Interviewer: A tyrosine sits on a helix of the target, in among the residues that face the binder. The target is a transcriptional repressor from a Clostridiales bacterium, possibly just one domain of it, and the binder is a 79-residue minibinder.

The target sequence is MGKERNTRQKEVIIKFLKENECKHLSISDIKSVLGNEIGLTTIYRIINALIAQGSVIKIPLSNAQGYCYQYNSDCKKRSDHYHLMCEKCGKLIHFDSEELNKTCSEALKKQNFEIDSGKITILGTCGDCRENRK

The starting design is NPPLFRATEDEGFDFLMESLEELAPEFDQDEKDELGDEAIEEIFAKTRAREFESEEAAFEYFEANFREVLAEYRRRLAQ

Predicted starting complex, target first:
Amino acid sequence: MGKERNTRQKEVIIKFLKENECKHLSISDIKSVLGNEIGLTTIYRIINALIAQGSVIKIPLSNAQGYCYQYNSDCKKRSDHYHLMCEKCGKLIHFDSEELNKTCSEALKKQNFEIDSGKITILGTCGDCRENRK
Amino acid sequence: NPPLFRATEDEGFDFLMESLEELAPEFDQDEKDELGDEAIEEIFAKTRAREFESEEAAFEYFEANFREVLAEYRRRLAQ
């Protein structure tokens, strides 16, 4: 089995995804850069393995390509999907929620509407401001 | 009365992965990757250009074409 080559190809793909983590990358986009080195079947297979490991996030799109793929870094986990903003002090808090992810998926499924979760900002009052409420 | 189905690029890749595992389990990963790339070249445009009554119908169409690509691939390996 080509395990050494597979490991090197996986490292190449991870590096590319990390360098482009803010972009909407389809499998074809990845091939456009890596295609002289790695075939499409290999790219898709390795991407699926990375998704299963939690290293890559598959994001549904309502275009002809269907999905994009992004690297799931540890830093990204703390800064990623949703933002909470305190209306009192302007504090921004990064917020991750499986329930909101499900809601975004339902919008795509039921309304054919792709919610841009990175641009969702939910307004409220942070803990410090709540404690100073008199 | 569900709406007609048109395969996305990702659904084409899912059909391919399933077809490789179901119909070509005897091949090693390098062979599966090579066969997969040939199947992409021959099948993806045809499948994505069509509308189907269901996802299952689209997969059946894909799989029928995959069997032809597979048969050709097997013949070349036998040489």

What surrounds that tyrosine?

Designer: It is the target's Y44, and the binder's first helix lies against it. Binder F13 packs against it and the target's I27 and L40, D14 hydrogen bonds to it, and M17 rests on it. The binder's second helix brings acidic side chains to the target's R5, T41, T42 and R45. All structures and outcomes here are computed, and none has been checked by experiment.

Interviewer: What does E9L do to the binder?

Designer: Predicted binding is reduced. E9, on the first helix, hydrogen bonds to the target's S28. Leucine cannot make that bond, and the mutant has no reliable placement on the target. The position may need a polar tip.

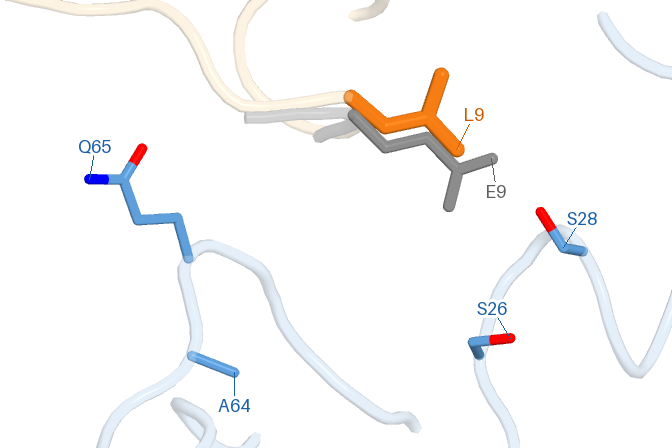
E9L near the target's S26, S28, A64 and Q65, with the old side chain gray, the new one orange and target residues blue. Throughout, dashed lines are the polar contacts of just the one model drawn; some don't hold up in repeat predictions, and the text doesn't count them.

Interviewer: And A58H, on the third helix?

Designer: Computed binding goes down. Neither alanine nor histidine keeps up a contact with the target, so the interface contacts don't explain it. Alanine does suit helices better, and the effect could be on the binder's own fold.

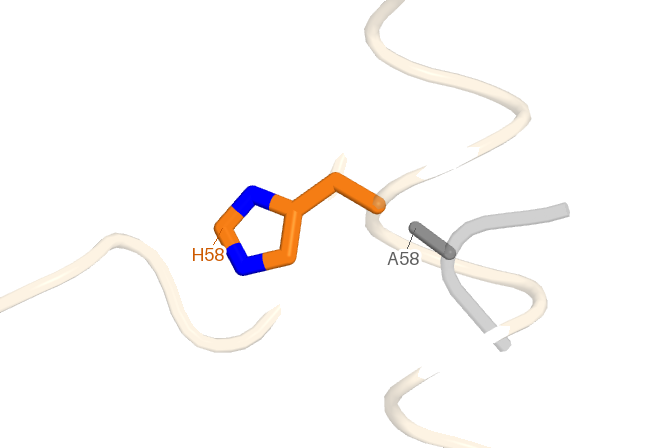
A58H, with the old binder laid onto the new pose and no target residue close enough to draw.

Interviewer: How does L16F fare?

Designer: It brings a predicted loss. L16, on the first helix, only grazes the target's T41, and with phenylalanine the binding arrangement becomes uncertain. The ring may fit poorly where leucine sits.

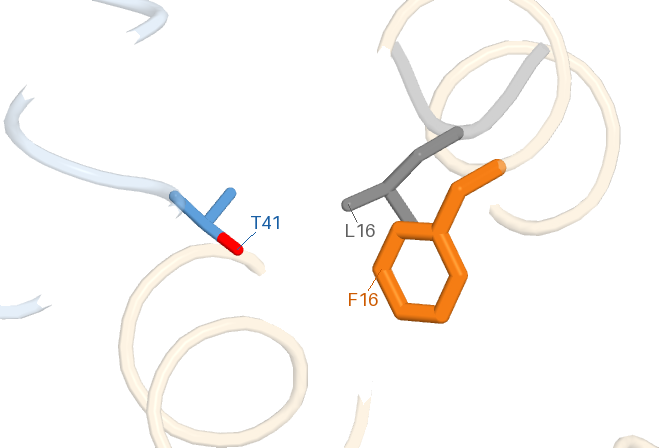
L16F beside the target's T41.

Interviewer: What about an aromatic ring at position 9, with E9F?

Designer: Predicted binding is reduced. Like leucine, phenylalanine has no way to hydrogen bond to the target's S28, and no trustworthy pose emerges. A larger nonpolar surface seems no replacement for the glutamate.

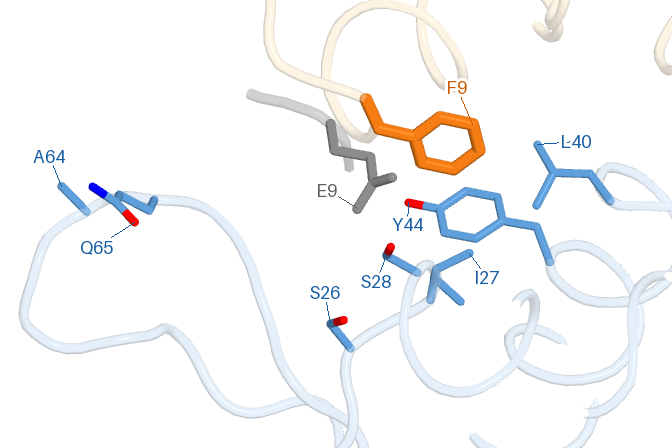
E9F with the target's S26, I27, S28, L40, Y44, A64 and Q65.

Interviewer: What happens with D14V?

Designer: Computed binding goes down. Valine removes the carboxylate that hydrogen bonds to the target's Y44, and the mutant's position on the target is left in doubt. The missing bond is a plausible cause, and valine's branching near the backbone may also disfavor the first helix.

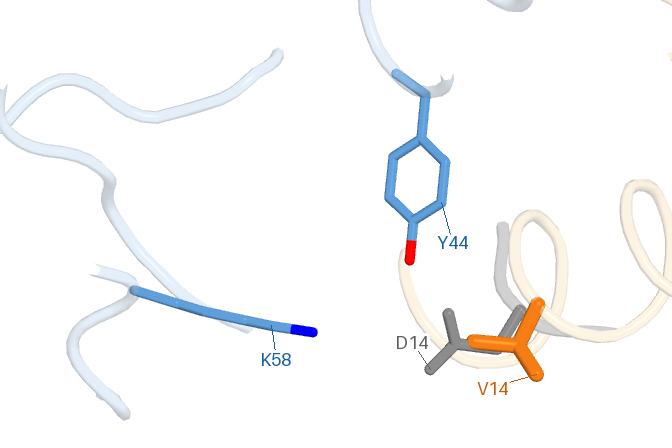
D14V near the target's Y44 and K58.

Interviewer: And a polar side chain at position 16, L16Q?

Designer: That is a predicted loss, with no dependable pose. Leucine's faint contact with the target's T41 hardly accounts for it. Since both an aromatic and a polar substitution do worse, I suspect leucine's shape and greasiness help the binder's own helices pack.

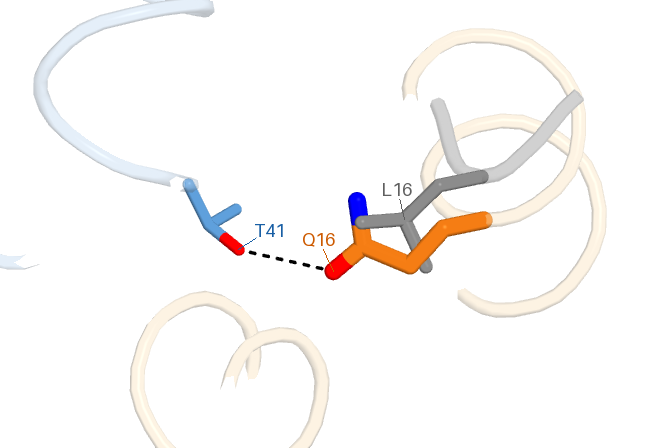
L16Q beside the target's T41.

Interviewer: What comes of F13L?

Designer: Predicted binding is greatly improved, and this mutant becomes the running best. Leucine lies against the same target residues as phenylalanine, I27, L40 and Y44, so the changes in contacts are around it. Binder E9 gains packing against I27 and a salt bridge to K31, and D14 now packs against Y44, while D10 gives up its hydrogen bond to the backbone of the target's Y67. My inference is that the smaller side chain fills this hydrophobic patch while letting the helix settle more comfortably.

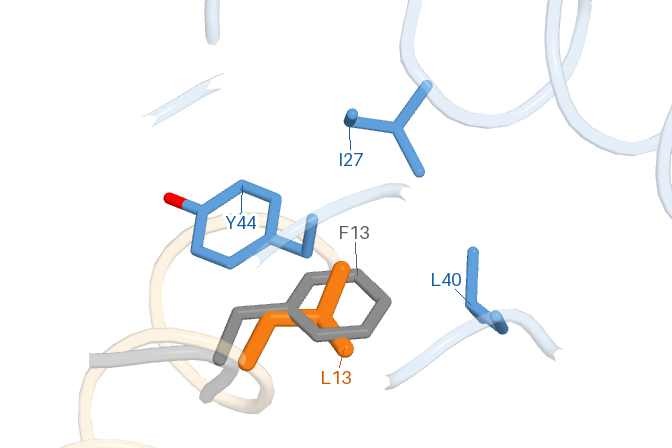
F13L against the target's I27, L40 and Y44.

Interviewer: With F13L in place, what does D30L do?

Designer: Computed binding goes down sharply. D30, on the second helix, forms a salt bridge with the target's R5. Leucine offers the arginine no opposite charge, and the complex can no longer be modelled with confidence. That suggests the charge pair helps locate this helix.

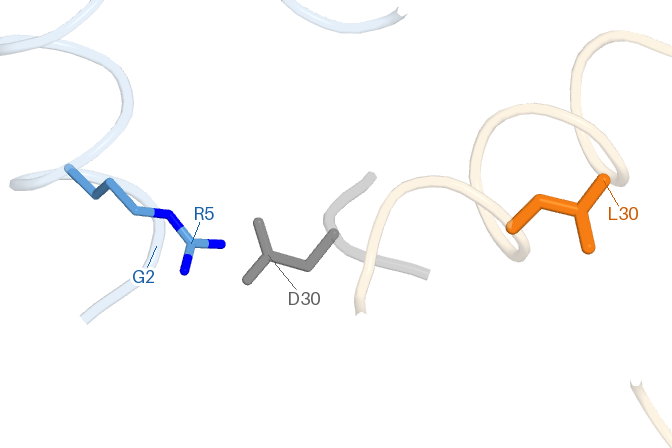
D30L near the target's G2 and R5, with the mutant laid onto the earlier design's pose.

Interviewer: And D37L, further along that helix?

Designer: Predicted binding is reduced. D37 hydrogen bonds with the target's T41, engaging its backbone as well as its side chain, whereas leucine holds no lasting contact. Binder D33 also loses its salt bridge to R45 and its packing on T42, though it gains a hydrogen bond to the T42 backbone. Binder Q29 switches from packing on R45 to hydrogen bonding with it. Those new bonds apparently don't make up for losing a short acid, which is well suited to exposed backbone near the start of a target helix.

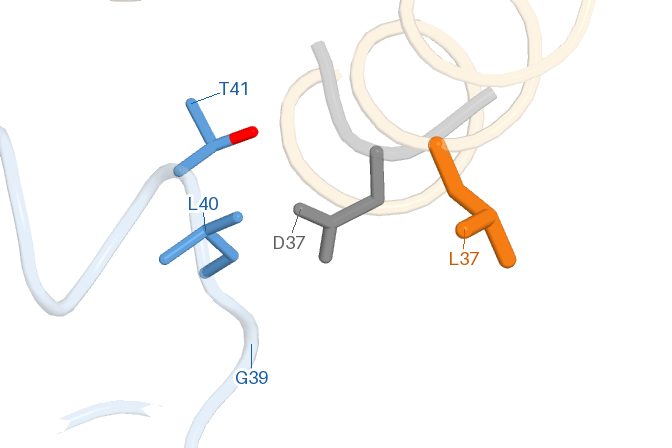
D37L with the target's G39, L40 and T41.

Interviewer: E9Q keeps the shape of glutamate. How does it do?

Designer: It gives a large predicted loss. In the running best, E9 packs against the target's I27 and forms a salt bridge with K31. Glutamine makes a hydrogen bond to S28 but keeps neither of those contacts. Polarity alone therefore looks insufficient, and the negative charge probably matters.

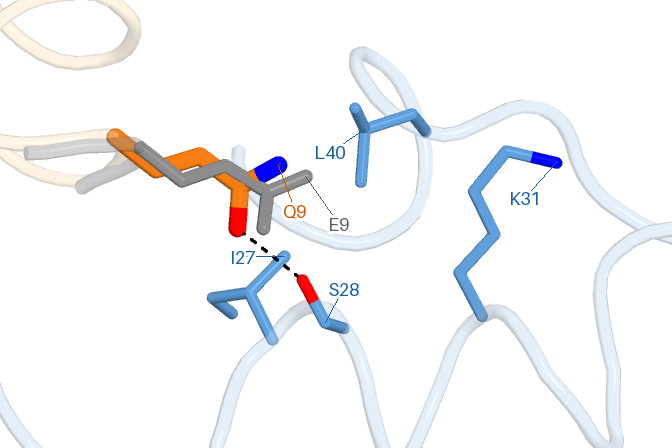
E9Q among the target's I27, S28, K31 and L40.

Interviewer: And reversing the charge, with E9R?

Designer: Computed binding drops steeply. Arginine only brushes the target's S28 and L40, with the I27 packing and K31 salt bridge gone. A positive side chain would be expected to repel that lysine. A need for an acid here fits the leucine, phenylalanine and glutamine results too.

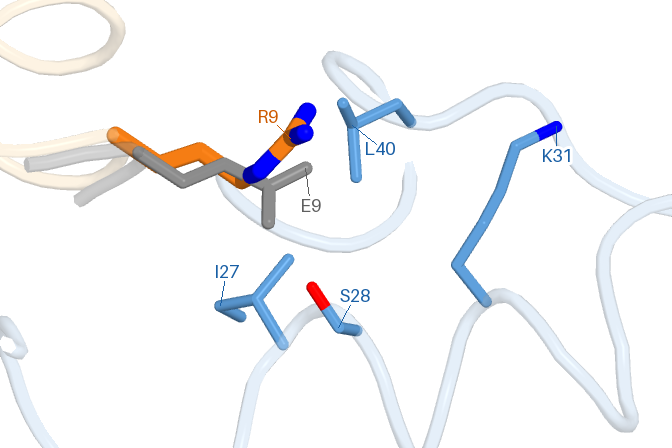
E9R among the target's I27, S28, K31 and L40.

Interviewer: What is the result for D14Y?

Designer: Predicted binding is greatly reduced. In the running best, D14 hydrogen bonds to and packs against the target's Y44, and it pairs with K58 in a salt bridge. Tyrosine merely skims Y44. Elsewhere the E9 bridge to K31 disappears, as does the packing of binder M17 and Q29 against R45. Binder L20 picks up packing on T41, and Q29 hydrogen bonds to T41 and T42, which suggests a shifted binder. Taken with the valine mutant, this points to a small acid at position 14.

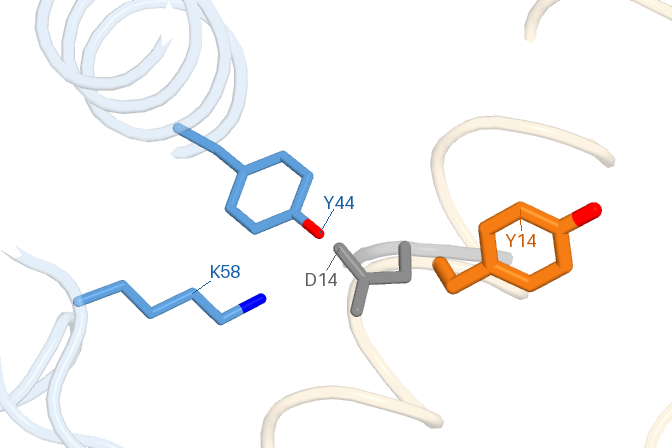
D14Y near the target's Y44 and K58.

Interviewer: What about N1G, at the binder's amino terminus?

Designer: It is a predicted gain, and the running best now carries both F13L and N1G. The residue lies in a loop, and neither asparagine nor glycine has a persistent contact with the target. The contacts leave this improvement unexplained.

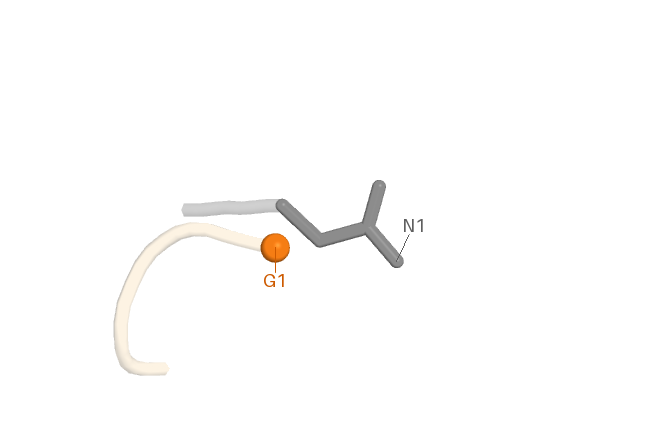
N1G, with no target residue close enough to draw.

Interviewer: D10E lengthens a side chain by one carbon. What follows?

Designer: Computed binding goes down. D10, on the first helix, packs against the target's Y67 and Y69 and hydrogen bonds to Y69, while its backbone bonds to Y44. Glutamate packs against I27 and Y67 and loses the hydrogen bonding. Also gone are binder T8's packing on G66, the D14 bridge to K58 and M17's packing on R45. The charge is the same, so the extra reach probably misplaces the carboxylate and disturbs its neighbors.

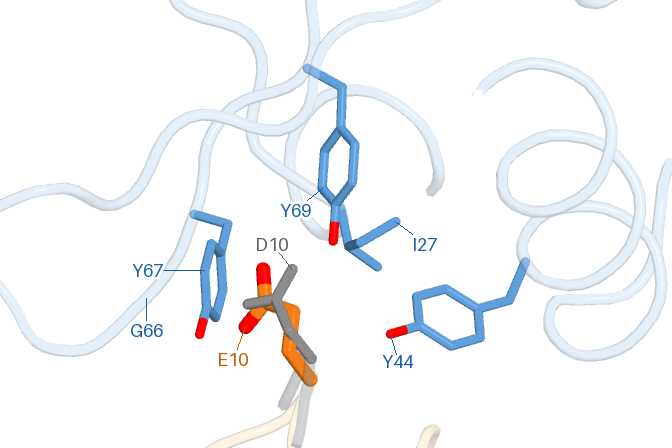
D10E with the target's I27, Y44, G66, Y67 and Y69.

Interviewer: How does L13W compare with the running best?

Designer: It is a large predicted loss. Leucine nestles against the target's I27, L40 and Y44, but with tryptophan no credible docking is found. Leucine outperforms both phenylalanine and tryptophan, so the patch appears to have limited room for bulky rings.

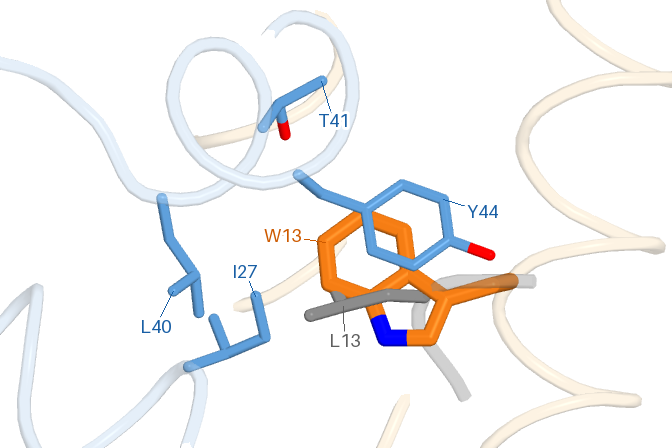
L13W with the target's I27, L40, T41 and Y44.

Interviewer: And K32R, on the second helix?

Designer: Predicted binding is essentially unchanged, so the running best keeps its lysine. Both side chains are long and positive, and each makes only glancing contact with the target's T41. The substitution seems to alter little that the target meets.

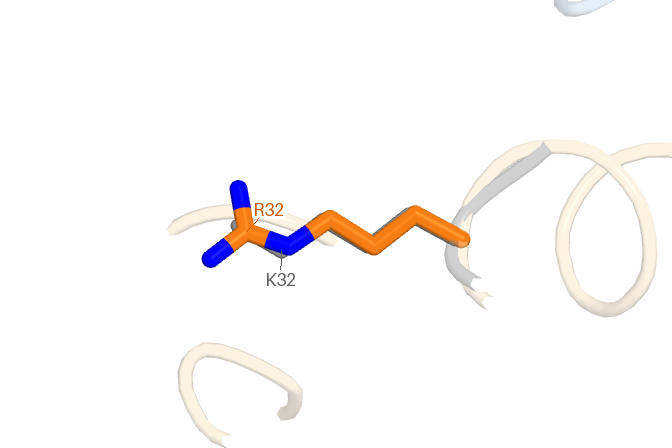
K32R, with no target residue close enough to draw.

Interviewer: Which design comes out best overall?

Designer: The one carrying F13L and N1G. Its predicted binding is greatly improved over the starting design, and its interface is modelled with confidence.

Its sequence is GPPLFRATEDEGLDFLMESLEELAPEFDQDEKDELGDEAIEEIFAKTRAREFESEEAAFEYFEANFREVLAEYRRRLAQ

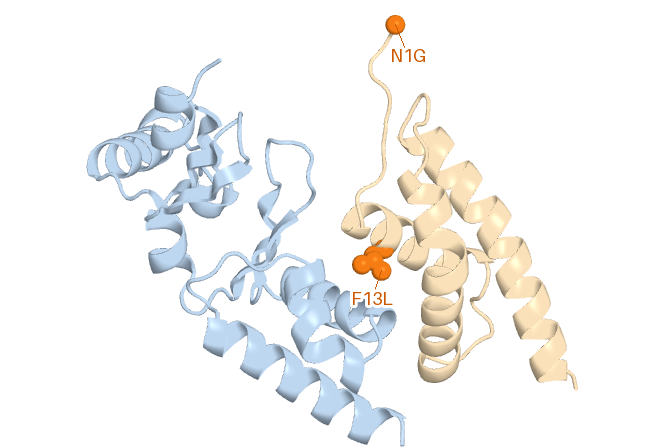
The whole final complex, with the target pale blue, the binder pale orange and the side chains that differ from the start as orange spheres.

Interviewer: So what does this target want from a binder?

Designer: The predictions favor a modest hydrophobic center ringed by well-placed acids. At binder position 13, leucine suits the patch formed by the target's I27, L40 and Y44. Binder M17 and I40 add nonpolar packing nearby, though no substitution tests them.

On the first helix, the predictions favor glutamate at 9 for the target's S28 and K31, aspartate at 10 for Y67 and Y69, and aspartate at 14 for Y44 and K58. On the second, they favor aspartate at 30 for R5 and at 37 for T41. Binder D33 joins T42 and R45 but is also untested. With little or no target contact, L16, A58 and G1 are preferred over the alternatives tried, while position 32 accepts lysine or arginine.

The changes to avoid, going by the predictions, are bulky rings at 13, a longer acid at 10, and neutral or positive side chains in place of the interface acids.